The target was a bacterial DUF302 domain-containing protein.

Target sequence: MSQFVFSVPAKGDFDSTVAQVTEALKVEGFGVLTTIDVAATLKAKLGIEGQPYVILGACNPHYAHQALMAEPDIGALLPCNVVVREDDNGKVSVVFMDPAAVLGMVDRPQITTLGIEVRDKLQRVADAVRG

Starting minibinder sequence: SDEAEETLRELYKLLEENAKNKDEFDFLLAMMIRIAFAFEDGNLEEFEKFAEFLIRILKKMGVDPEVIELIKKRLETIRDLFEEAKS

The two are predicted to dock like this:
């Protein structure tokens, strides 16, 4: 288990997994505010070819507001990143930023508690989409 | 700029070579992309925050201090390019 992320194998292909993650996030109160096509970005900017890879910026407005009120600079770590990526064998993984670990680096009790609550919700998303 | 893109490529390779596994590289790559977007946006404040967090993360991951110094040098190169882009 990584210190800063946790991951699950997906049930199906890349596109269906993105849809399933998006829906599972919605069930837990998270909207996808941003989508970064990492494969396209790396190809365009660095000439690196790769498999499908996106970063979904997941935001729960209630938690985001609480975090920003407690620490305005926390915006640099928001929204919560959820990665969907395909490996060379066509296997798809969903990788979650662990907000308990990442937000805990801010060293504010309110932010630490919030990170744990968000981690619990993201674990339920992971359980819903795991293959 | 060509220099910024080359420096980002070097940063990418350093992060890829020194991550313990694919999942940790996914996290580091997300941070590098935020740094690249901050540069493209001319947002030095955001760049500094992401650069600081990246270094803190690398230290907590136990990355070799020598590698962390190489990464810091690449970040300094990008920071210097903000000075040129501001004009």

All structures and binding effects described here are computed predictions, not measurements, and may be mistaken.

The first mutant, E24D, was predicted to bind better than the starting design. Glu24, in the binder's second helix, had rested against Ser2 at the target's N-terminus, whereas Asp24 formed a hydrogen bond with it. The shorter side chain probably held the same carboxylate at a more suitable distance. This mutant became the running best.

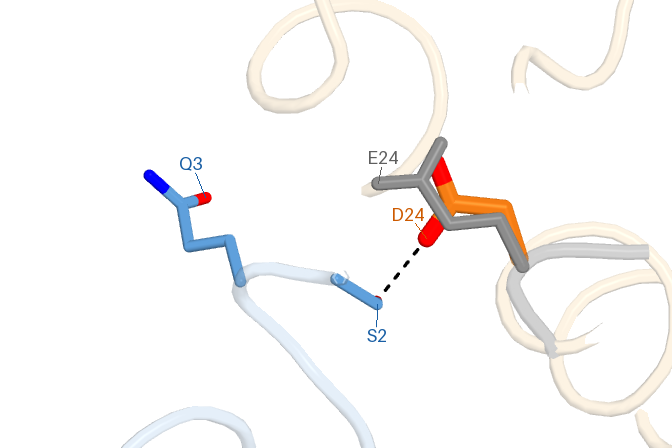
E24D is shown near target Ser2 and Gln3, with the old side chain in gray, the new one in orange and target residues in blue. Each close-up shows one of several predicted models, with close polar atoms joined by dashes; the discussion ignores those that don't recur across predictions.

With E5Y/A30E, the modelled interaction became much weaker. Tyr5, in the binder's first helix, lay against target Lys45 and Leu46, which Glu5 had only grazed. In the second helix, Glu30 reached further than alanine, contacting target Ile55 and hydrogen bonding to Asn81, while binder Arg34 lost its hydrogen bond to the target's Leu78 backbone. Burying a carboxylate beside Ile55 may have been costly, although the two changes were not separated. Neither was kept.

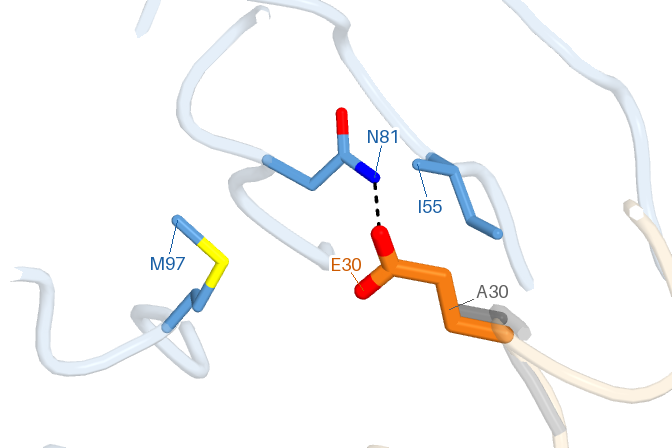
A30E is shown with target Ile55, Asn81 and Met97.

R34Y/I57F was predicted to bind better than the running best and replaced it. Arg34 had donated a hydrogen bond to the backbone of target Leu78. Tyr34 instead packed against Ile36 and Asn81 on the target's strands and hydrogen bonded to Asn81, a mixed surface that plausibly suited a ring with a polar tip. In the binder's third helix, Phe57 kept the contacts that isoleucine had made with target Phe4 and Met105. Either change could have supplied the gain.

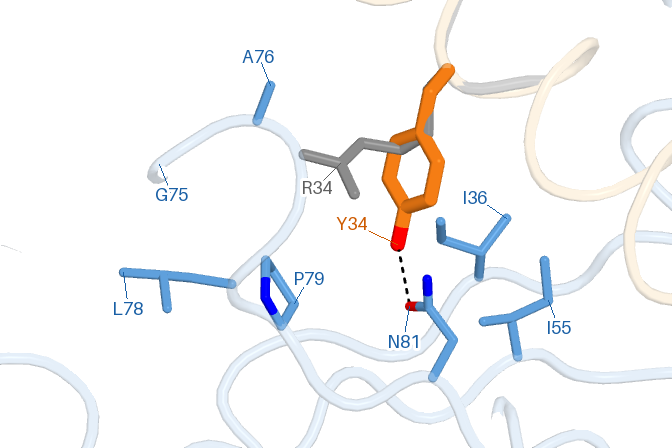
R34Y is shown among target residues including Ile36, Leu78 and Asn81.

Predicted binding was essentially unchanged by E5N/F57L, and the running best was retained. Asn5 leaned on target Lys45. Leu57 still met target Phe4 but no longer Met105, while binder Ala30, Phe37 and Phe53 picked up contacts with target Met97, Thr41 and Val102, respectively. These gains may have offset the loss, and the result suggested that an aromatic ring was not essential at position 57.

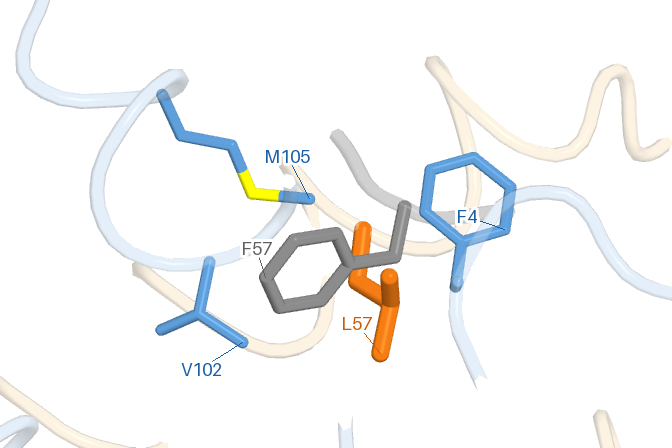
F57L is shown with target Phe4, Val102 and Met105.

The single change E5K weakened the modelled interaction and was discarded. Lys5 sat more closely against target Lys45 and Leu46 than glutamate had, so lost contact did not account for the result. A likelier cause was the charge reversal, which placed a positive side chain next to the target's own lysine.

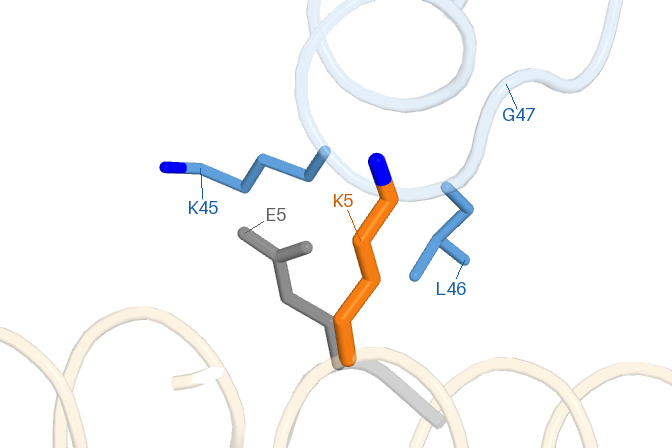
E5K is shown with target Lys45, Leu46 and Gly47.

The mutant A36L/F53L was predicted to bind better and became the running best. Ala36, in the binder's second helix, had made no lasting contact, but Leu36 reached target Lys45, whose long aliphatic stem can support a hydrophobic neighbor. In the third helix, Leu53 touched target Leu77 as phenylalanine had. Binder Ile33 and Phe37 also gained contacts with target Leu42 and Thr41. Closer packing along this target helix may have outweighed the losses, which included the salt bridge from binder Lys49 to target Asp73 and the hydrogen bond from binder Arg56 to the target's Met105 backbone.

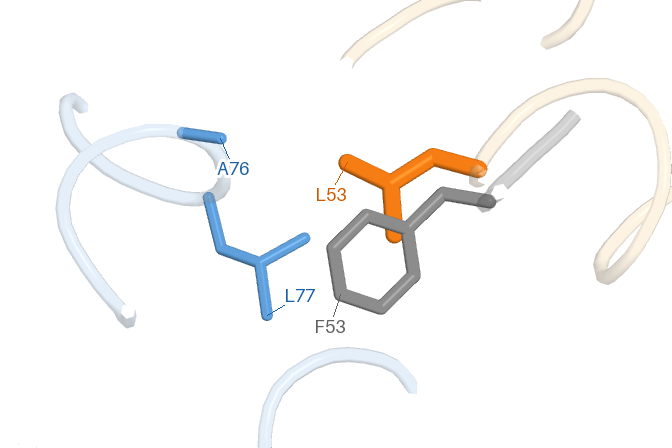
F53L is shown with target Ala76 and Leu77.

D23Q/F27R was predicted to bind far worse and was dropped. Both positions lay early in the binder's second helix. Gln23 preserved the contact with target Val5 and the hydrogen bond to Ser7, but not aspartate's salt bridge to Arg85. Phe27 had occupied a hydrophobic patch formed by target Phe4, Val5, Met97 and Val102, of which Arg27 retained only Met97. The hydrogen bond from binder Asp24 to target Ser2 also disappeared. Placing a charge on this nonpolar patch was a plausible source of the penalty.

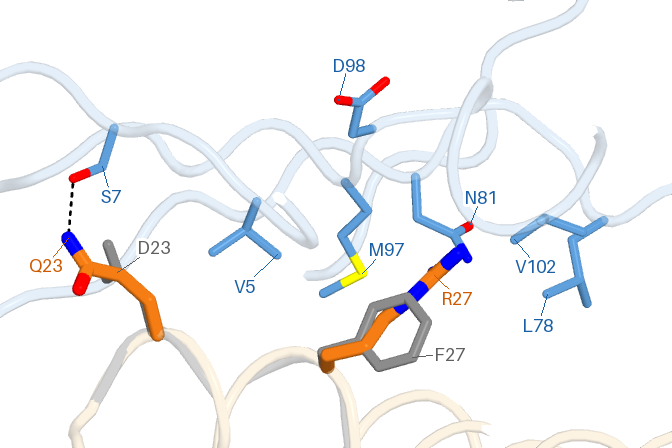
F27R and D23Q are shown with target residues including Val5, Ser7, Met97 and Val102.

The modelled interaction was much weaker for L29H/A30M, which was not kept. Binder Leu29 had nestled against target Val38, Leu42 and Tyr53. His29 gained a hydrogen bond to Tyr53 but lost Val38, while Met30 extended across target Ile55, Asn81 and Val83. A polar ring in a hydrophobic site, crowding by the long methionine, or both could have outweighed the added contacts.

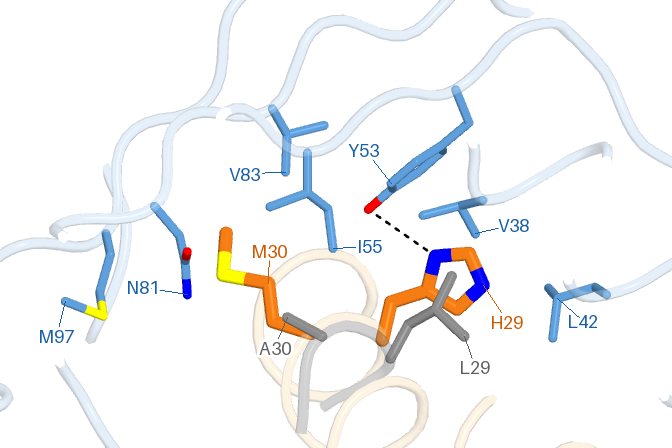
L29H and A30M are shown with target residues including Val38, Leu42, Tyr53, Ile55, Asn81 and Val83.

K60R made no clear difference to predicted binding, so Lys60 stayed. In the binder's third helix, both side chains lay against target Phe4 and Met105. The contact probably relied on the aliphatic portion that lysine and arginine share.

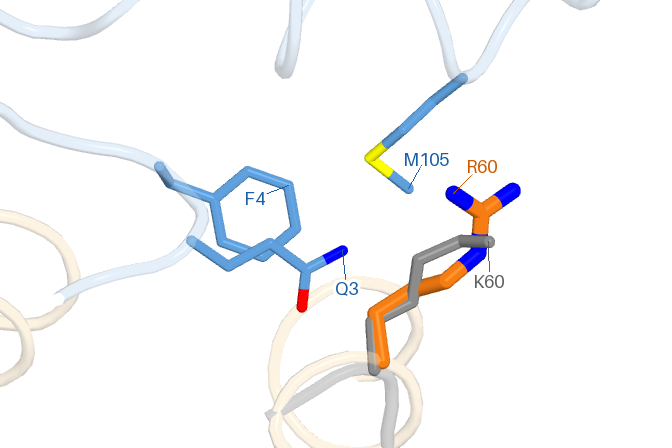
K60R is shown with target Gln3, Phe4 and Met105.

The modelled interaction also stayed about the same with I33M, and the change was not adopted. Ile33, in the middle of the binder's second helix, had contacted target Ile36, Val38 and Leu42, whereas Met33 met Val38 and Thr41. Binder Leu36 lost target Lys45, and binder Phe57 gained target Leu77. The site appeared to tolerate a differently shaped hydrophobic residue without benefiting from it.

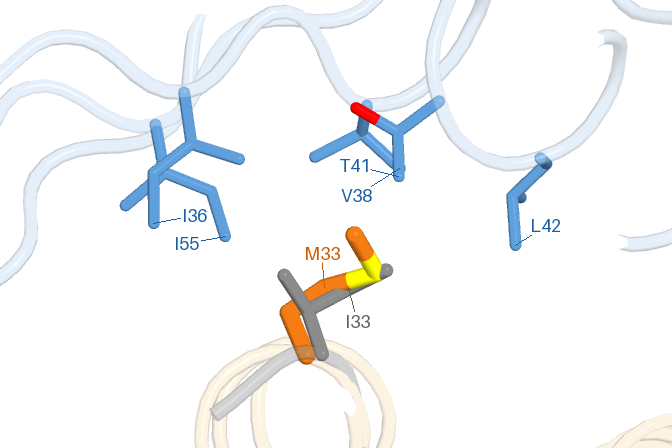
I33M is shown with target Ile36, Val38, Thr41, Leu42 and Ile55.

For D24K/L29T, predicted binding was far worse than for the running best, which was retained. Lys24 gave up the hydrogen bond to target Ser2 and only brushed Phe4 and Val5. Thr29, shorter and more polar than leucine, scarcely reached target Val38 and Tyr53 and lost Leu42. Binder Phe27 also parted from target Phe4. Since both changes removed interactions, the penalty could not be assigned to either alone.

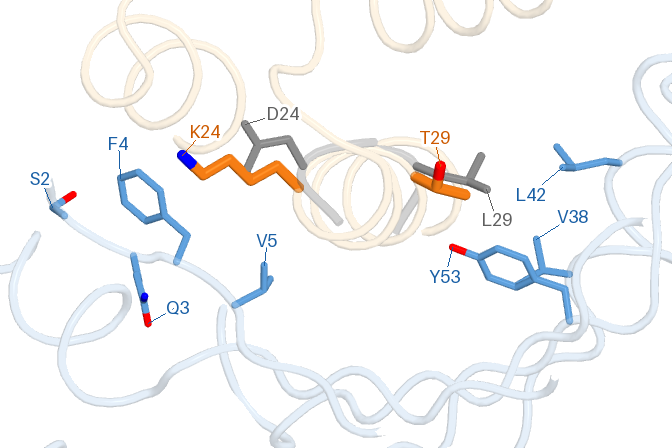
L29T and D24K are shown with target residues including Ser2, Phe4, Val5, Val38, Leu42 and Tyr53.

L29K by itself made the modelled interaction much weaker and was rejected. Lys29 still contacted target Val38 and Tyr53 but not Leu42, and binder Asp23 lost its hydrogen bond to target Ser7. Together with the histidine and threonine mutants, this suggested that position 29 needed a nonpolar side chain, and that lysine's stem could not compensate for bringing a charge into the site.

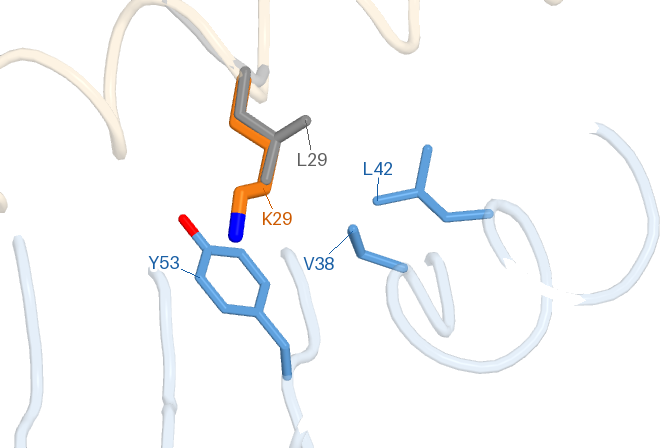
L29K is shown with target Val38, Leu42 and Tyr53.

K22Q was predicted to bind about as well as the running best and was not carried forward. Lys22, near the start of the binder's second helix, had lain against target Arg85, bringing like charges close together. Gln22 kept the contact without the charge. Any repulsion was probably mild, perhaps because binder Asp23 and Asp26 already paired with Arg85.

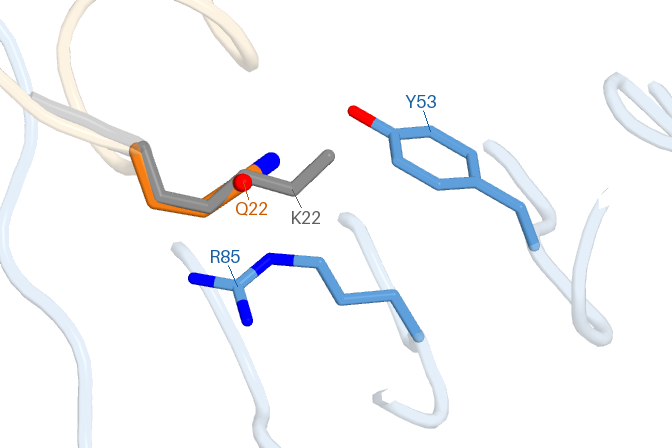
K22Q is shown with target Tyr53 and Arg85.

The mutant E40V/F57I was predicted to bind worse and was set aside. Glu40, late in the binder's second helix, had formed a salt bridge with target Lys45, whereas Val40 made no persistent contact. Ile57 only skimmed target Phe4 and lost Met105, both of which phenylalanine had packed against. The missing ion pair and the looser hydrophobic fit could each have contributed.

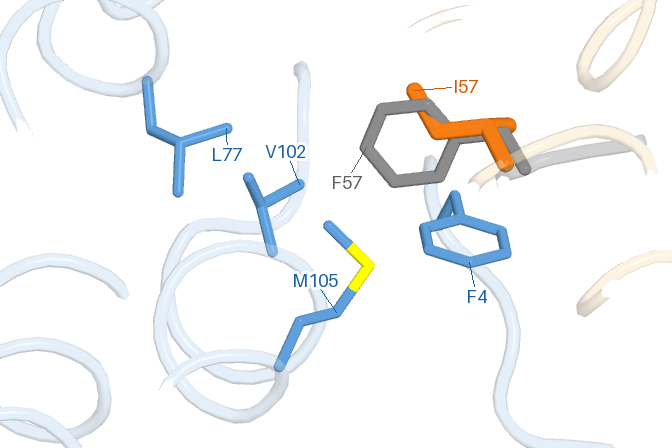
F57I is shown with target Phe4, Leu77, Val102 and Met105.

With K20D/L36G, the modelled interaction weakened, and neither change was kept. Binder position 20, in a loop, had no stable target contact as either lysine or aspartate. Gly36 lost leucine's contact with target Lys45, and neighboring binder Phe37 lost target Thr41. Position 36 was therefore the likelier cause, particularly as glycine tends to destabilize helices, though an effect of the loop's charge reversal was not excluded.

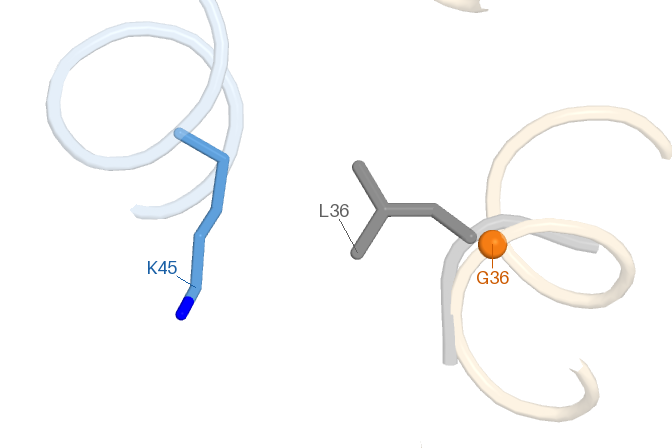
L36G is shown with target Lys45.

Predicted binding was worse for D24E/D26I, leaving the running best in place. Restoring Glu24 reduced the hydrogen bond with target Ser2 to a simple contact. Ile26 covered target Tyr53, Val83, Arg85 and Val95, but could form neither aspartate's hydrogen bond to Tyr53 nor its salt bridge to Arg85. Binder Asp23 lost its bridge to Arg85 as well. The added hydrophobic contact apparently did not make up for these polar interactions.

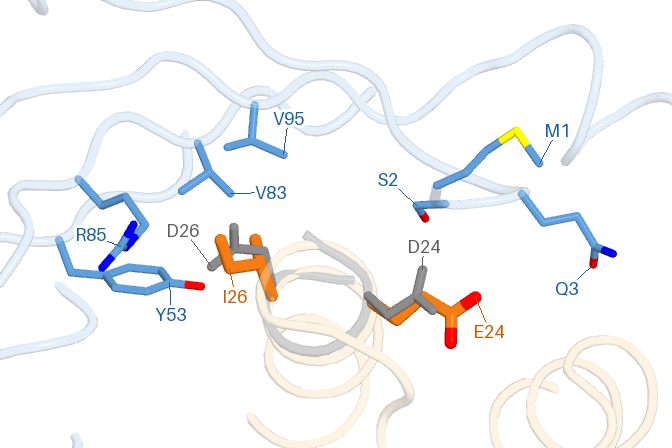
D26I and D24E are shown with target residues including Ser2, Tyr53, Val83, Arg85 and Val95.

K22Q/A30V strengthened the modelled interaction and became the running best. Gln22 again lay against target Arg85. Val30 packed against target Ile55, which alanine had hardly reached, and against Asn81, while binder Ile33 also gained contact with Ile55. Because K22Q alone had been neutral in the same background, A30V was the probable source of the gain. Valine seemed to fill a small space without the charge of glutamate or the length of methionine.

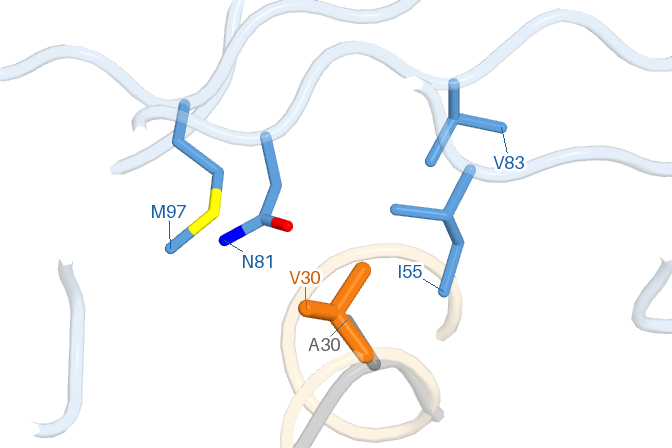
A30V is shown with target Ile55, Asn81, Val83 and Met97.

D23G/F27A was predicted to bind about as well as the running best and did not replace it. Gly23 lost the hydrogen bond to target Ser7 and the salt bridge to Arg85, and Ala27 only grazed Val5 and Met97 in the target patch that phenylalanine had filled. New contacts from binder Asn21 to target Ser2 and from binder Leu36 to target Thr41 seemed too modest to explain this tolerance. The result suggested that D23Q/F27R had suffered more from what it introduced than from what it removed.

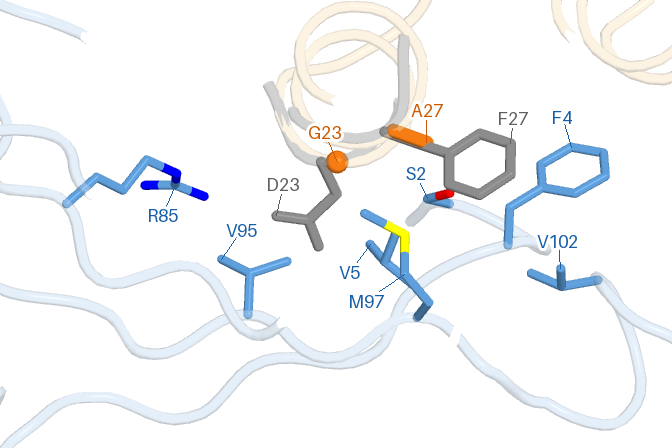
F27A and D23G are shown with target residues including Phe4, Val5, Arg85, Met97 and Val102.

The best design overall carried K22Q/E24D/A30V/R34Y/A36L/F53L/I57F. It was predicted to bind far better than the starting design, and its interface was modelled with confidence.

Final sequence: SDEAEETLRELYKLLEENAKNQDDFDFLLVMMIYILFAFEDGNLEEFEKFAELLIRFLKKMGVDPEVIELIKKRLETIRDLFEEAKS

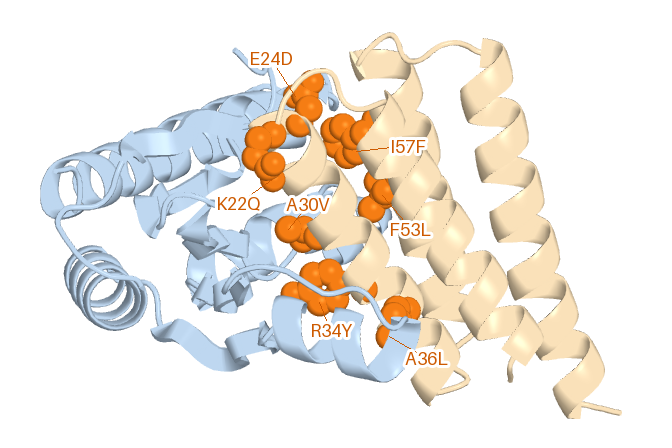
The whole final complex is shown with the target in pale blue, the binder in pale orange and the side chains that differ from the start as orange spheres.

Overall, the predictions favored a binder whose second helix presented a hydrophobic center flanked by acidic residues. The center called for leucine at binder position 29 near target Val38 and Tyr53, a compact valine at 30 against Ile55, and isoleucine or methionine at 33 near Val38. Tyrosine at 34, facing target Ile36 and Asn81, and leucine at 36, facing Lys45, were each favored as part of a pair of changes. On the flanks, the preferred designs had binder Asp24 bonded to target Ser2, Asp26 to Tyr53 and Arg85, and Glu40 to Lys45. In the third helix, they had leucine at 53 against target Leu77 and phenylalanine, or possibly leucine, at 57 against Phe4. Binder Asp23 and Phe27 made extensive contacts but could be trimmed together at little predicted cost, and positions 22 and 60 accepted the alternatives tried.

The predictions most clearly disfavored polar or charged residues at binder position 29 and lysine at position 5, beside target Lys45. On the less direct evidence of paired changes, they also argued against arginine at 27, long side chains at 30, glycine at 36, and trading the acids at 26 or 40 for hydrophobic residues.